Mutations in a nanobody designed against a glutathione S-transferase family protein

Target, a glutathione S-transferase family protein from Pseudomonadota: MASETAGERAGPAADITLYFARYSRSFTPLWLLEELGVPYRLQRLSLKRGDQKTPRYRRVNPMGKVPALVDRDTVVTENPAICLYLADRYGYGVLAPEIADARRGPYLRWMVFSTAVFEPAIYLAEPPDPVAAAGRGWGDRATVIDTLEAVLRDGPWLLGEQFTAVDVMLGSLMSIALFNRRIPDPPAGFPAYDARLRARPAYQRAAAITWPLAPRGAGP

Starting nanobody (VHH): EVQLVESGGGLVQPGGSLRLSCAASGSNGNFIVQAWYRQAPGKGRELVAGITWQDFIEYADSVKGRFTISRDNAKNTLYLQMNSLRPEDTAVYYCAFVDMFGEGDPGDEYWGQGTLVTVSS

This is the structural model for those sequences.
Amino acid sequence: MASETAGERAGPAADITLYFARYSRSFTPLWLLEELGVPYRLQRLSLKRGDQKTPRYRRVNPMGKVPALVDRDTVVTENPAICLYLADRYGYGVLAPEIADARRGPYLRWMVFSTAVFEPAIYLAEPPDPVAAAGRGWGDRATVIDTLEAVLRDGPWLLGEQFTAVDVMLGSLMSIALFNRRIPDPPAGFPAYDARLRARPAYQRAAAITWPLAPRGAGP
Amino acid sequence: EVQLVESGGGLVQPGGSLRLSCAASGSNGNFIVQAWYRQAPGKGRELVAGITWQDFIEYADSVKGRFTISRDNAKNTLYLQMNSLRPEDTAVYYCAFVDMFGEGDPGDEYWGQGTLVTVSS
Repeated sequence: MASETAGERAGPAADITLYFARYSRSFTPLWLLEELGVPYRLQRLSLKRGDQKTPRYRRVNPMGKVPALVDRDTVVTENPAICLYLADRYGYGVLAPEIADARRGPYLRWMVFSTAVFEPAIYLAEPPDPVAAAGRGWGDRATVIDTLEAVLRDGPWLLGEQFTAVDVMLGSLMSIALFNRRIPDPPAGFPAYDARLRARPAYQRAAAITWPLAPRGAGP
Repeated sequence: EVQLVESGGGLVQPGGSLRLSCAASGSNGNFIVQAWYRQAPGKGRELVAGITWQDFIEYADSVKGRFTISRDNAKNTLYLQMNSLRPEDTAVYYCAFVDMFGEGDPGDEYWGQGTLVTVSS
């Protein structure tokens, strides 16, 4: 469904800089930019040198972390927010369901779930007792895993047939969680989903930039 | 401290085969990049073959079809099977591993000391 009037009116003049570090969660927005096919520049930071902690960088991202996105005068930090911003601005209706789409609610849910529920569940220790567990907003690990397994059973993507930015966000976390064995004996749907993600050419291009085979510094 | 030890180099006739191994010790971490590089006399270091944690593999054009990279994650060991060796493959071969500890950039790079491969007619 092409909308020439919307495209003409919104014709976004991309002026995107991604503040980025190799071997980092910067992979997520880099992958999304590759899926979108929009021009962008990379401003590489060295986390070992502390580039992210300088006053100059902290004016871009007060948290002192990568990634951060700057699009003309708009600054967006936090991976889910960056994904939402980019997909709405440059992939509306294609990589983001439209606001009126029935899938918009689940899309937002899985976007927030990725970093507020899934990531803490797989990296933080389980609470020692039910009272401590009740005080956490992300639930328990088994329930989180079961919830994801159920939605991926209906795949191939989180929203069904439409690949969207939420697959980029949650998929990035899934890929590294499986690699780091943070999900012992994962449901079969998890490696299958990961394989579908890794087969995408945009994923592969972003991975080559984020995890280059060439050495970064002086070797022997 | 992570240490990489290469082995399997040596003298071989053209057309012969060698299998290089690179064993990592001193780490319980996972490696996100594992690669073989070589440096021939008077030349710069070049990528020979590499494999990423996503199992994406790249070969230098000069070795495609003759060399095969593989790994055994249980042993933290990277391999390079080198077939149909040529005199121009003569070089010191290095392995390099990058780990994924911490958020962001300090994926530390580790290099072996190298193993010499000589292909001589």

The site comprised a helical surface around the target's Ile176, Phe179, Arg198 and Tyr203, a patch formed by Tyr23, Leu47 and Lys48, and the C-terminal tail from Trp211 to Pro220. The nanobody met it with all three CDR loops and part of its framework. Numbering is sequential along each chain and follows no antibody scheme.

Every structure and outcome here was computed, not measured. Each candidate was made from, and compared with, the current lead, initially the starting nanobody. Mutations are always in the binder.

The first candidate was Glu109Asp in CDR3. Glu109 formed a salt bridge with the target's Arg216 and a hydrogen bond to its Gly217 backbone. The variant was predicted to associate about as readily as the current lead and was not kept. The shorter aspartate lost both interactions and only grazed the target's Lys48 and Pro215. A new hydrogen bond from the binder's Gly107 backbone to that lysine may have compensated.

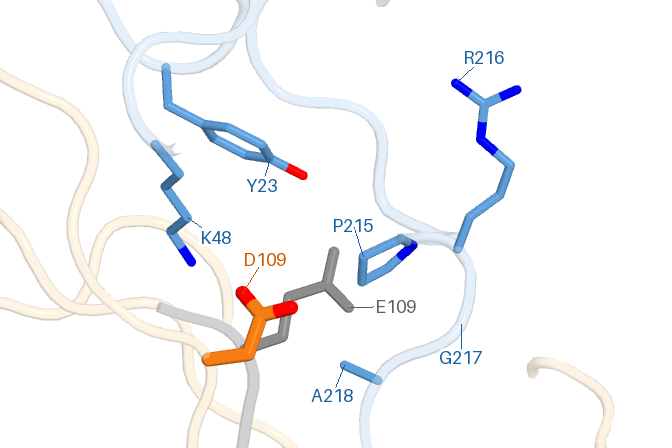
Glu109Asp near the target's Lys48, Pro215 and Arg216, with the old side chain gray, the new one orange and target residues blue. Here and below, any dashes link polar atoms that lie close in one sampled model; the description keeps to bonds found in a majority of the models.

Trp53Ile changed a CDR2 residue that lay against the target's Ser175, Ile176, Phe179 and Trp211. The modelled complex appeared far less stable than the current lead's, and the mutation was dropped. The binder could not be placed reliably. Isoleucine is hydrophobic, but it probably lacked the breadth to cover this partly aromatic surface.

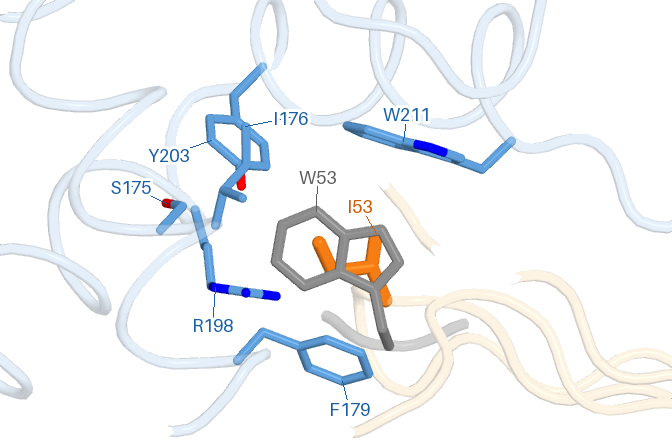
Trp53Ile with the target's Ser175, Ile176, Phe179 and Trp211.

Trp53Thr put a small polar residue in place of the same tryptophan. It was a large predicted loss for binding and was discarded. Again no dependable pose emerged, consistent with a need for a broad, flat side chain.

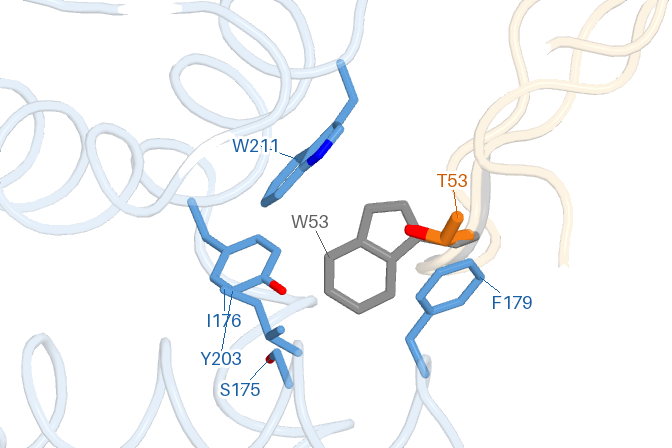
Trp53Thr with the target's Ile176, Phe179 and Trp211.

Thr52Ile altered the adjacent CDR2 residue, which rested on the target's Leu213. In the predictions it performed on par with the current lead, which stayed. Isoleucine kept the leucine contact, while the binder's Gln54 lost its hold on the target's Arg198, and its Arg45 left Gly219. Any benefit from extra hydrophobicity may have been offset.

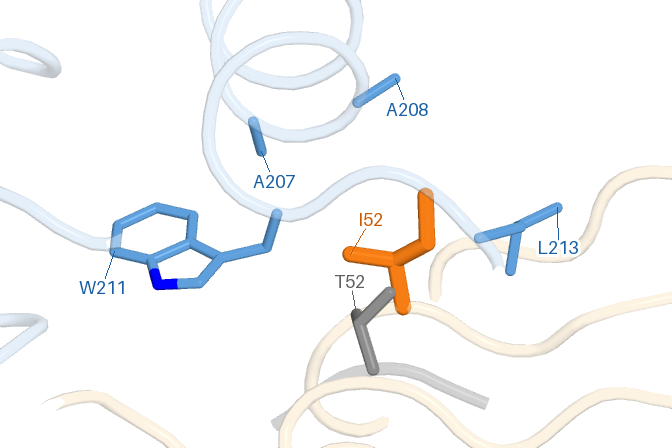
Thr52Ile beside the target's Trp211 and Leu213.

Glu58Tyr replaced another CDR2 residue touching the target's Leu213. Predicted binding was impaired, and the mutation was set aside. Tyrosine still met the leucine, but the binder's Phe56 lost contact with the target's Arg198. The bulkier ring may have shifted the loop without adding a partner.

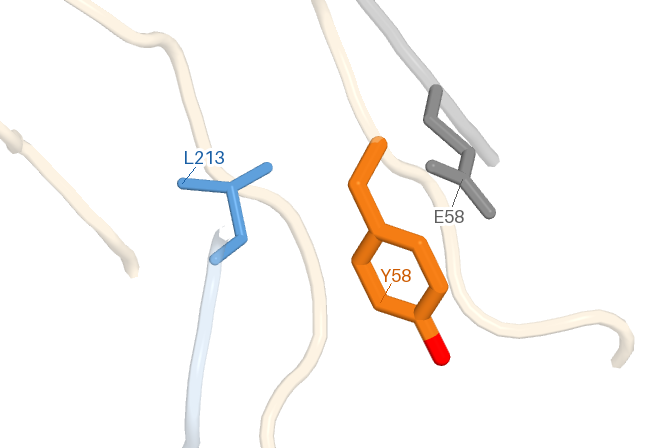
Glu58Tyr next to the target's Leu213.

Pro106Tyr and Gly107Ala were made together in CDR3. Pro106 only brushed the target's Leu47 and Lys48, and the Gly107 backbone hydrogen-bonded to its Arg216. The modelled binder appeared to bind more tightly and became the current lead. Tyr106 now packed against the target's Leu47, and Ala107 against its Tyr23. Both plausibly buried more nonpolar surface, but neither was tested alone, so the credit belongs to the pair.

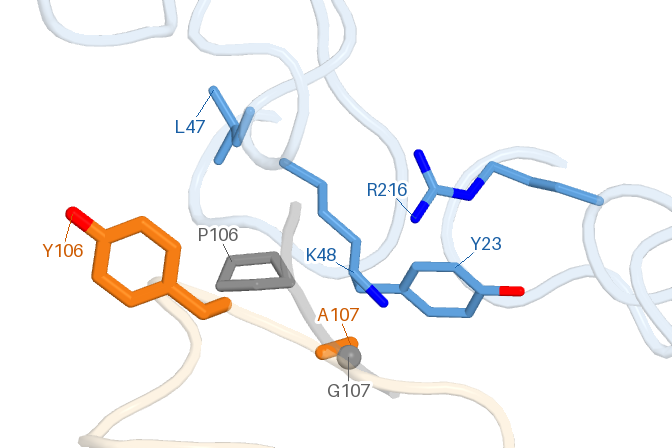
Pro106Tyr and Gly107Ala among the target's Tyr23, Leu47, Lys48 and Arg216.

Asp55Trp changed a CDR2 residue that had initially formed a salt bridge with the target's Arg198 but now scarcely reached it. The variant was predicted to associate less readily than the current lead and was not retained. Tryptophan packed on the arginine, and the binder's Asn30 traded the target's Phe179 for Asn180. However, the binder's Val33 left the target's Trp211, and its Tyr37 lost a hydrogen bond to the Ala214 backbone. Fitting the large ring may have loosened the grip on the tail.

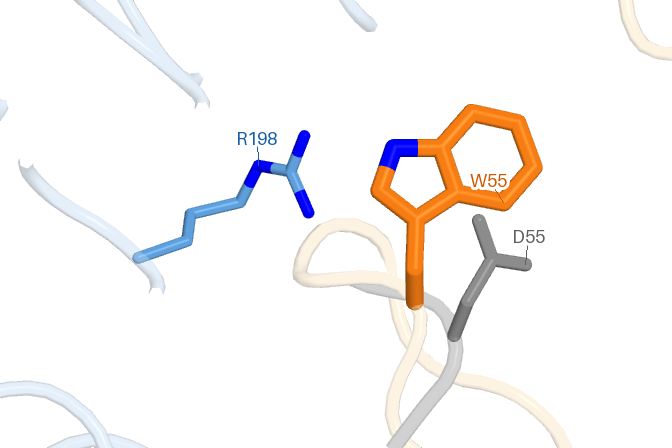
Asp55Trp beside the target's Arg198.

Ala35Gly in CDR1 and Gly50Lys in CDR2 changed two small residues, each in marginal contact with the target's Leu213. The computed complex appeared much less stable than the current lead's, and neither was kept. No reliable pose was found. A long, charged lysine could have crowded the leucine, or glycine could have weakened the binder's sheet, but the two effects could not be separated.

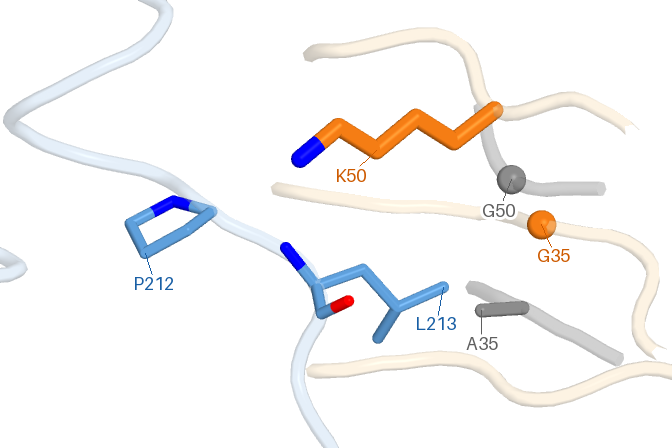
Ala35Gly and Gly50Lys near the target's Pro212 and Leu213.

Gly104Asp added a charge in CDR3, where the glycine skimmed the target's Tyr23, Ser24 and Arg25. It was predicted to be binding-neutral and was not adopted. The aspartate found no lasting partner, which probably explains the lack of benefit. The binder's Tyr94 and Trp111 lost contacts with the target's Pro220 and Ala218, respectively, at no evident cost.

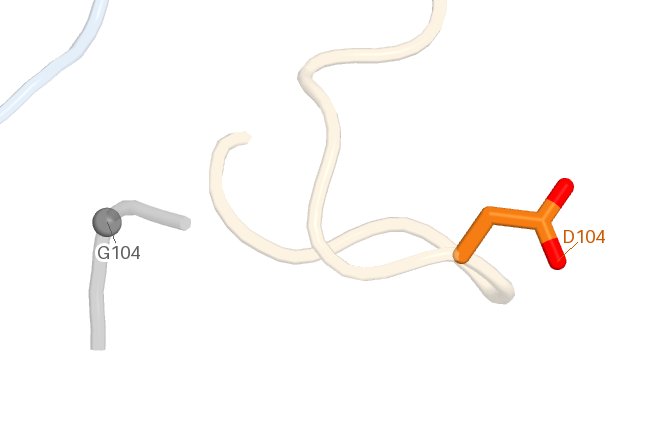
Gly104Asp, with the old binder laid onto the new pose and no target residue close enough to be drawn.

Trp53Phe returned to the tryptophan lying on the target's Ser175, Ile176, Phe179 and Trp211. Its computed performance matched that of the current lead, so tryptophan stayed. Phenylalanine gave up Ser175 but held the three hydrophobic partners. Together with the isoleucine and threonine results, this suggested that an aromatic ring mattered more than the full size of tryptophan.

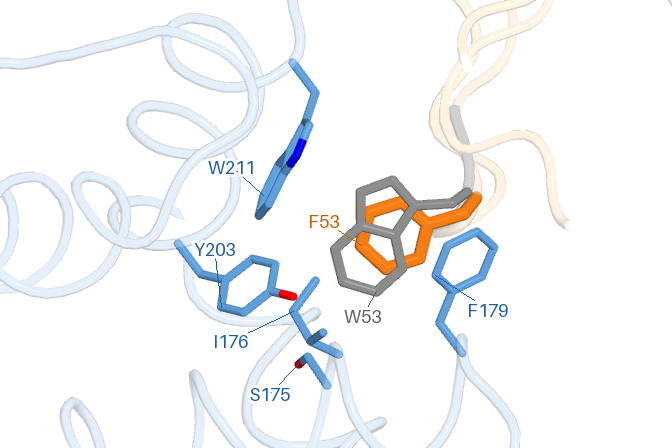
Trp53Phe with the target's Ser175, Ile176, Phe179 and Trp211.

Ile32Leu reshaped a CDR1 residue set among the target's Tyr23, Phe179 and Trp211. Predicted binding was improved, and this candidate became the current lead. Leucine kept Tyr23 and Trp211 but not Phe179, while the binder's Met100 gained contact with the target's Asn180. An aliphatic side chain suits these aromatic surroundings, but the contacts did not show why leucine surpassed isoleucine.

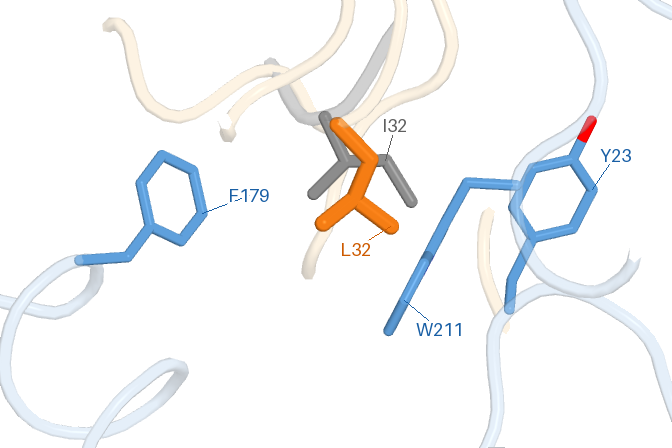
Ile32Leu among the target's Tyr23, Phe179 and Trp211.

Phe101Leu changed a CDR3 residue with no persistent target contact. The modelled binder appeared to bind just as tightly, and the current lead stood. Leucine only grazed the target's Tyr23, and the binder's Arg45 and Tyr94 came away from its Gly219 and Pro220. Position 101 seemed too peripheral for this swap to matter.

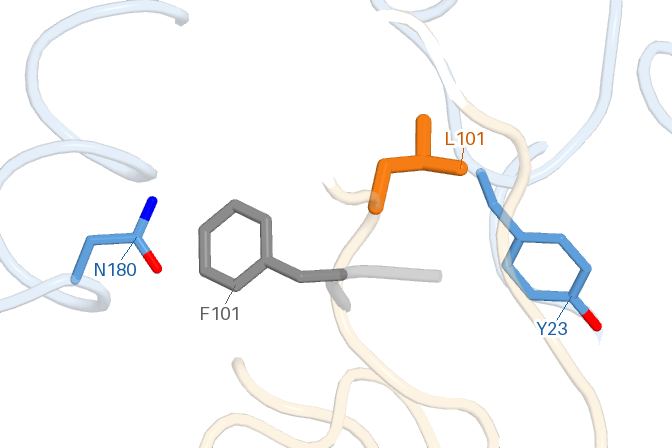
Phe101Leu near the target's Tyr23 and Asn180.

Leu32Val shortened the CDR1 residue now resting on the target's Tyr23 and Trp211. The variant was predicted to associate as readily as the current lead, and leucine remained. Valine touched both residues and Phe179 too. The binder's Asn30 gained a hydrogen bond to the target's Asn180 and its Glu103 met Tyr123, while its Met100 left Asn180 and its Arg45 left Gly219. Because valine branches like isoleucine yet matched leucine, branching alone seemed unlikely to explain the preference here.

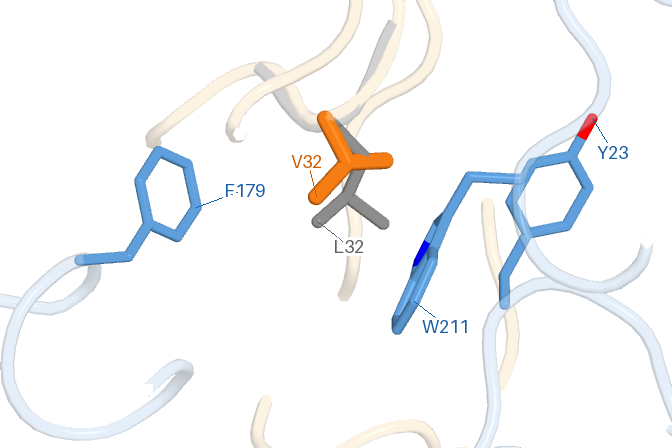
Leu32Val among the target's Tyr23, Phe179 and Trp211.

Glu109Asp was then tried on the updated binder, in which Glu109 lay against the target's Pro215 and no longer paired with Arg216. The modelled complex appeared more stable than the current lead's, and this candidate took over. Aspartate itself only brushed the target's Arg216 and Gly217. The binder's Asn30 gained a hydrogen bond to the target's Arg181 and its Asp108 packed on Lys48, although its Val33 left Trp211 and its Met100 left Ile176 and Asn180. The benefit was probably indirect, and with no salt bridge left to lose, shortening may have cost less than before.

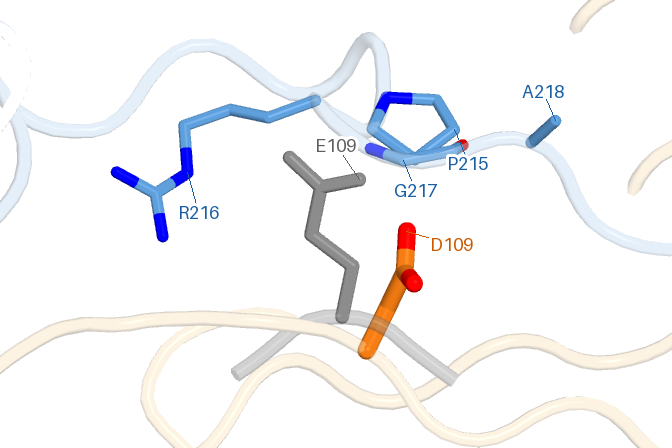
Glu109Asp beside the target's Pro215, Arg216 and Gly217.

Phe31Ile changed a CDR1 residue in light contact with the target's Phe179. It was a predicted loss for binding and was dropped. Isoleucine touched Phe179 just as lightly, but the binder's Asn30 lost its hydrogen bond to the target's Arg181. The ring may have helped hold the loop in position for that bond.

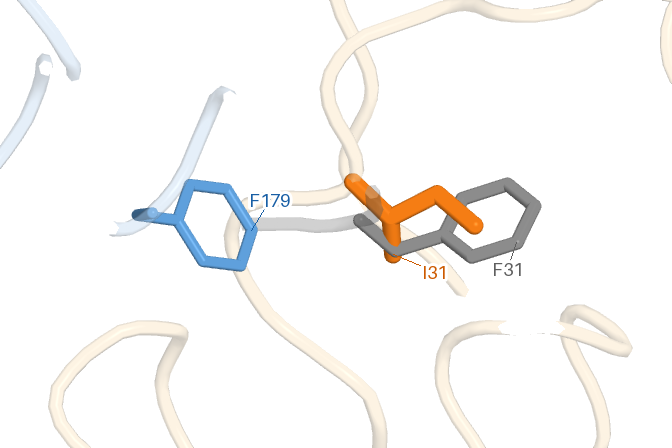
Phe31Ile next to the target's Phe179.

Met100Arg placed a positive charge in CDR3, where methionine now only skirted the target's Tyr23. In the predictions it performed worse than the current lead and was not kept. Arginine barely reached the target's Asn180. The binder's Val33 regained the target's Trp211, but its Asn30 lost the Arg181 hydrogen bond and its Asp108 no longer packed on Lys48. An unpaired positive charge may sit poorly on a surface already bearing arginine and lysine.

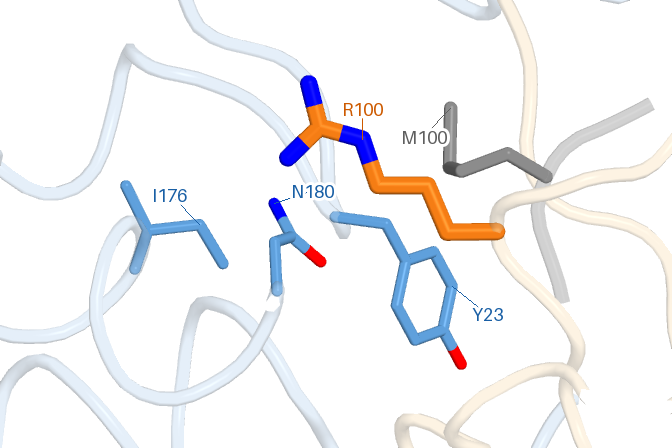
Met100Arg near the target's Tyr23, Ile176 and Asn180.

The best design overall carried Ile32Leu, Pro106Tyr, Gly107Ala and Glu109Asp. It was predicted to bind far better than the starting nanobody, with a confidently modelled interface.

Final nanobody: EVQLVESGGGLVQPGGSLRLSCAASGSNGNFLVQAWYRQAPGKGRELVAGITWQDFIEYADSVKGRFTISRDNAKNTLYLQMNSLRPEDTAVYYCAFVDMFGEGDYADDYWGQGTLVTVSS

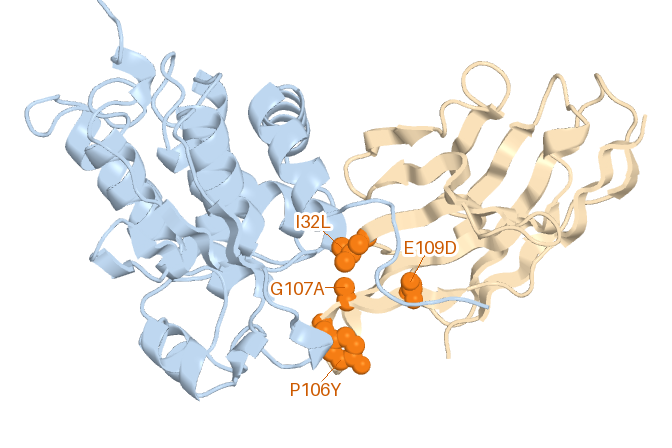
The whole final complex, with the target pale blue, the binder pale orange and side chains that differ from the start as orange spheres.

For this target, the predictions favored an aromatic residue, tryptophan or phenylalanine, at binder position 53 against the target's Ile176, Phe179 and Trp211. They favored leucine or valine at 32 by the target's Tyr23 and Phe179, and the Tyr106 and Ala107 pair against its Leu47, Lys48 and Tyr23. Aspartate at 109 helped only once the other retained mutations were present.

The favored design also kept the binder's Asn30 hydrogen-bonded to the target's Arg181, Asp108 paired with Lys48, and Gln54 and Phe56 on Arg198 and Tyr203. The binder's Val33, Tyr37, Leu47 and Trp111 held the tail. These positions were never varied, so their importance is inferred from contacts.

The predictions disfavored isoleucine or threonine at binder position 53 and the Ala35Gly and Gly50Lys combination most strongly. They also weighed against tryptophan at 55, tyrosine at 58, isoleucine at 31 and arginine at 100, each of which came with lost contacts elsewhere in the interface.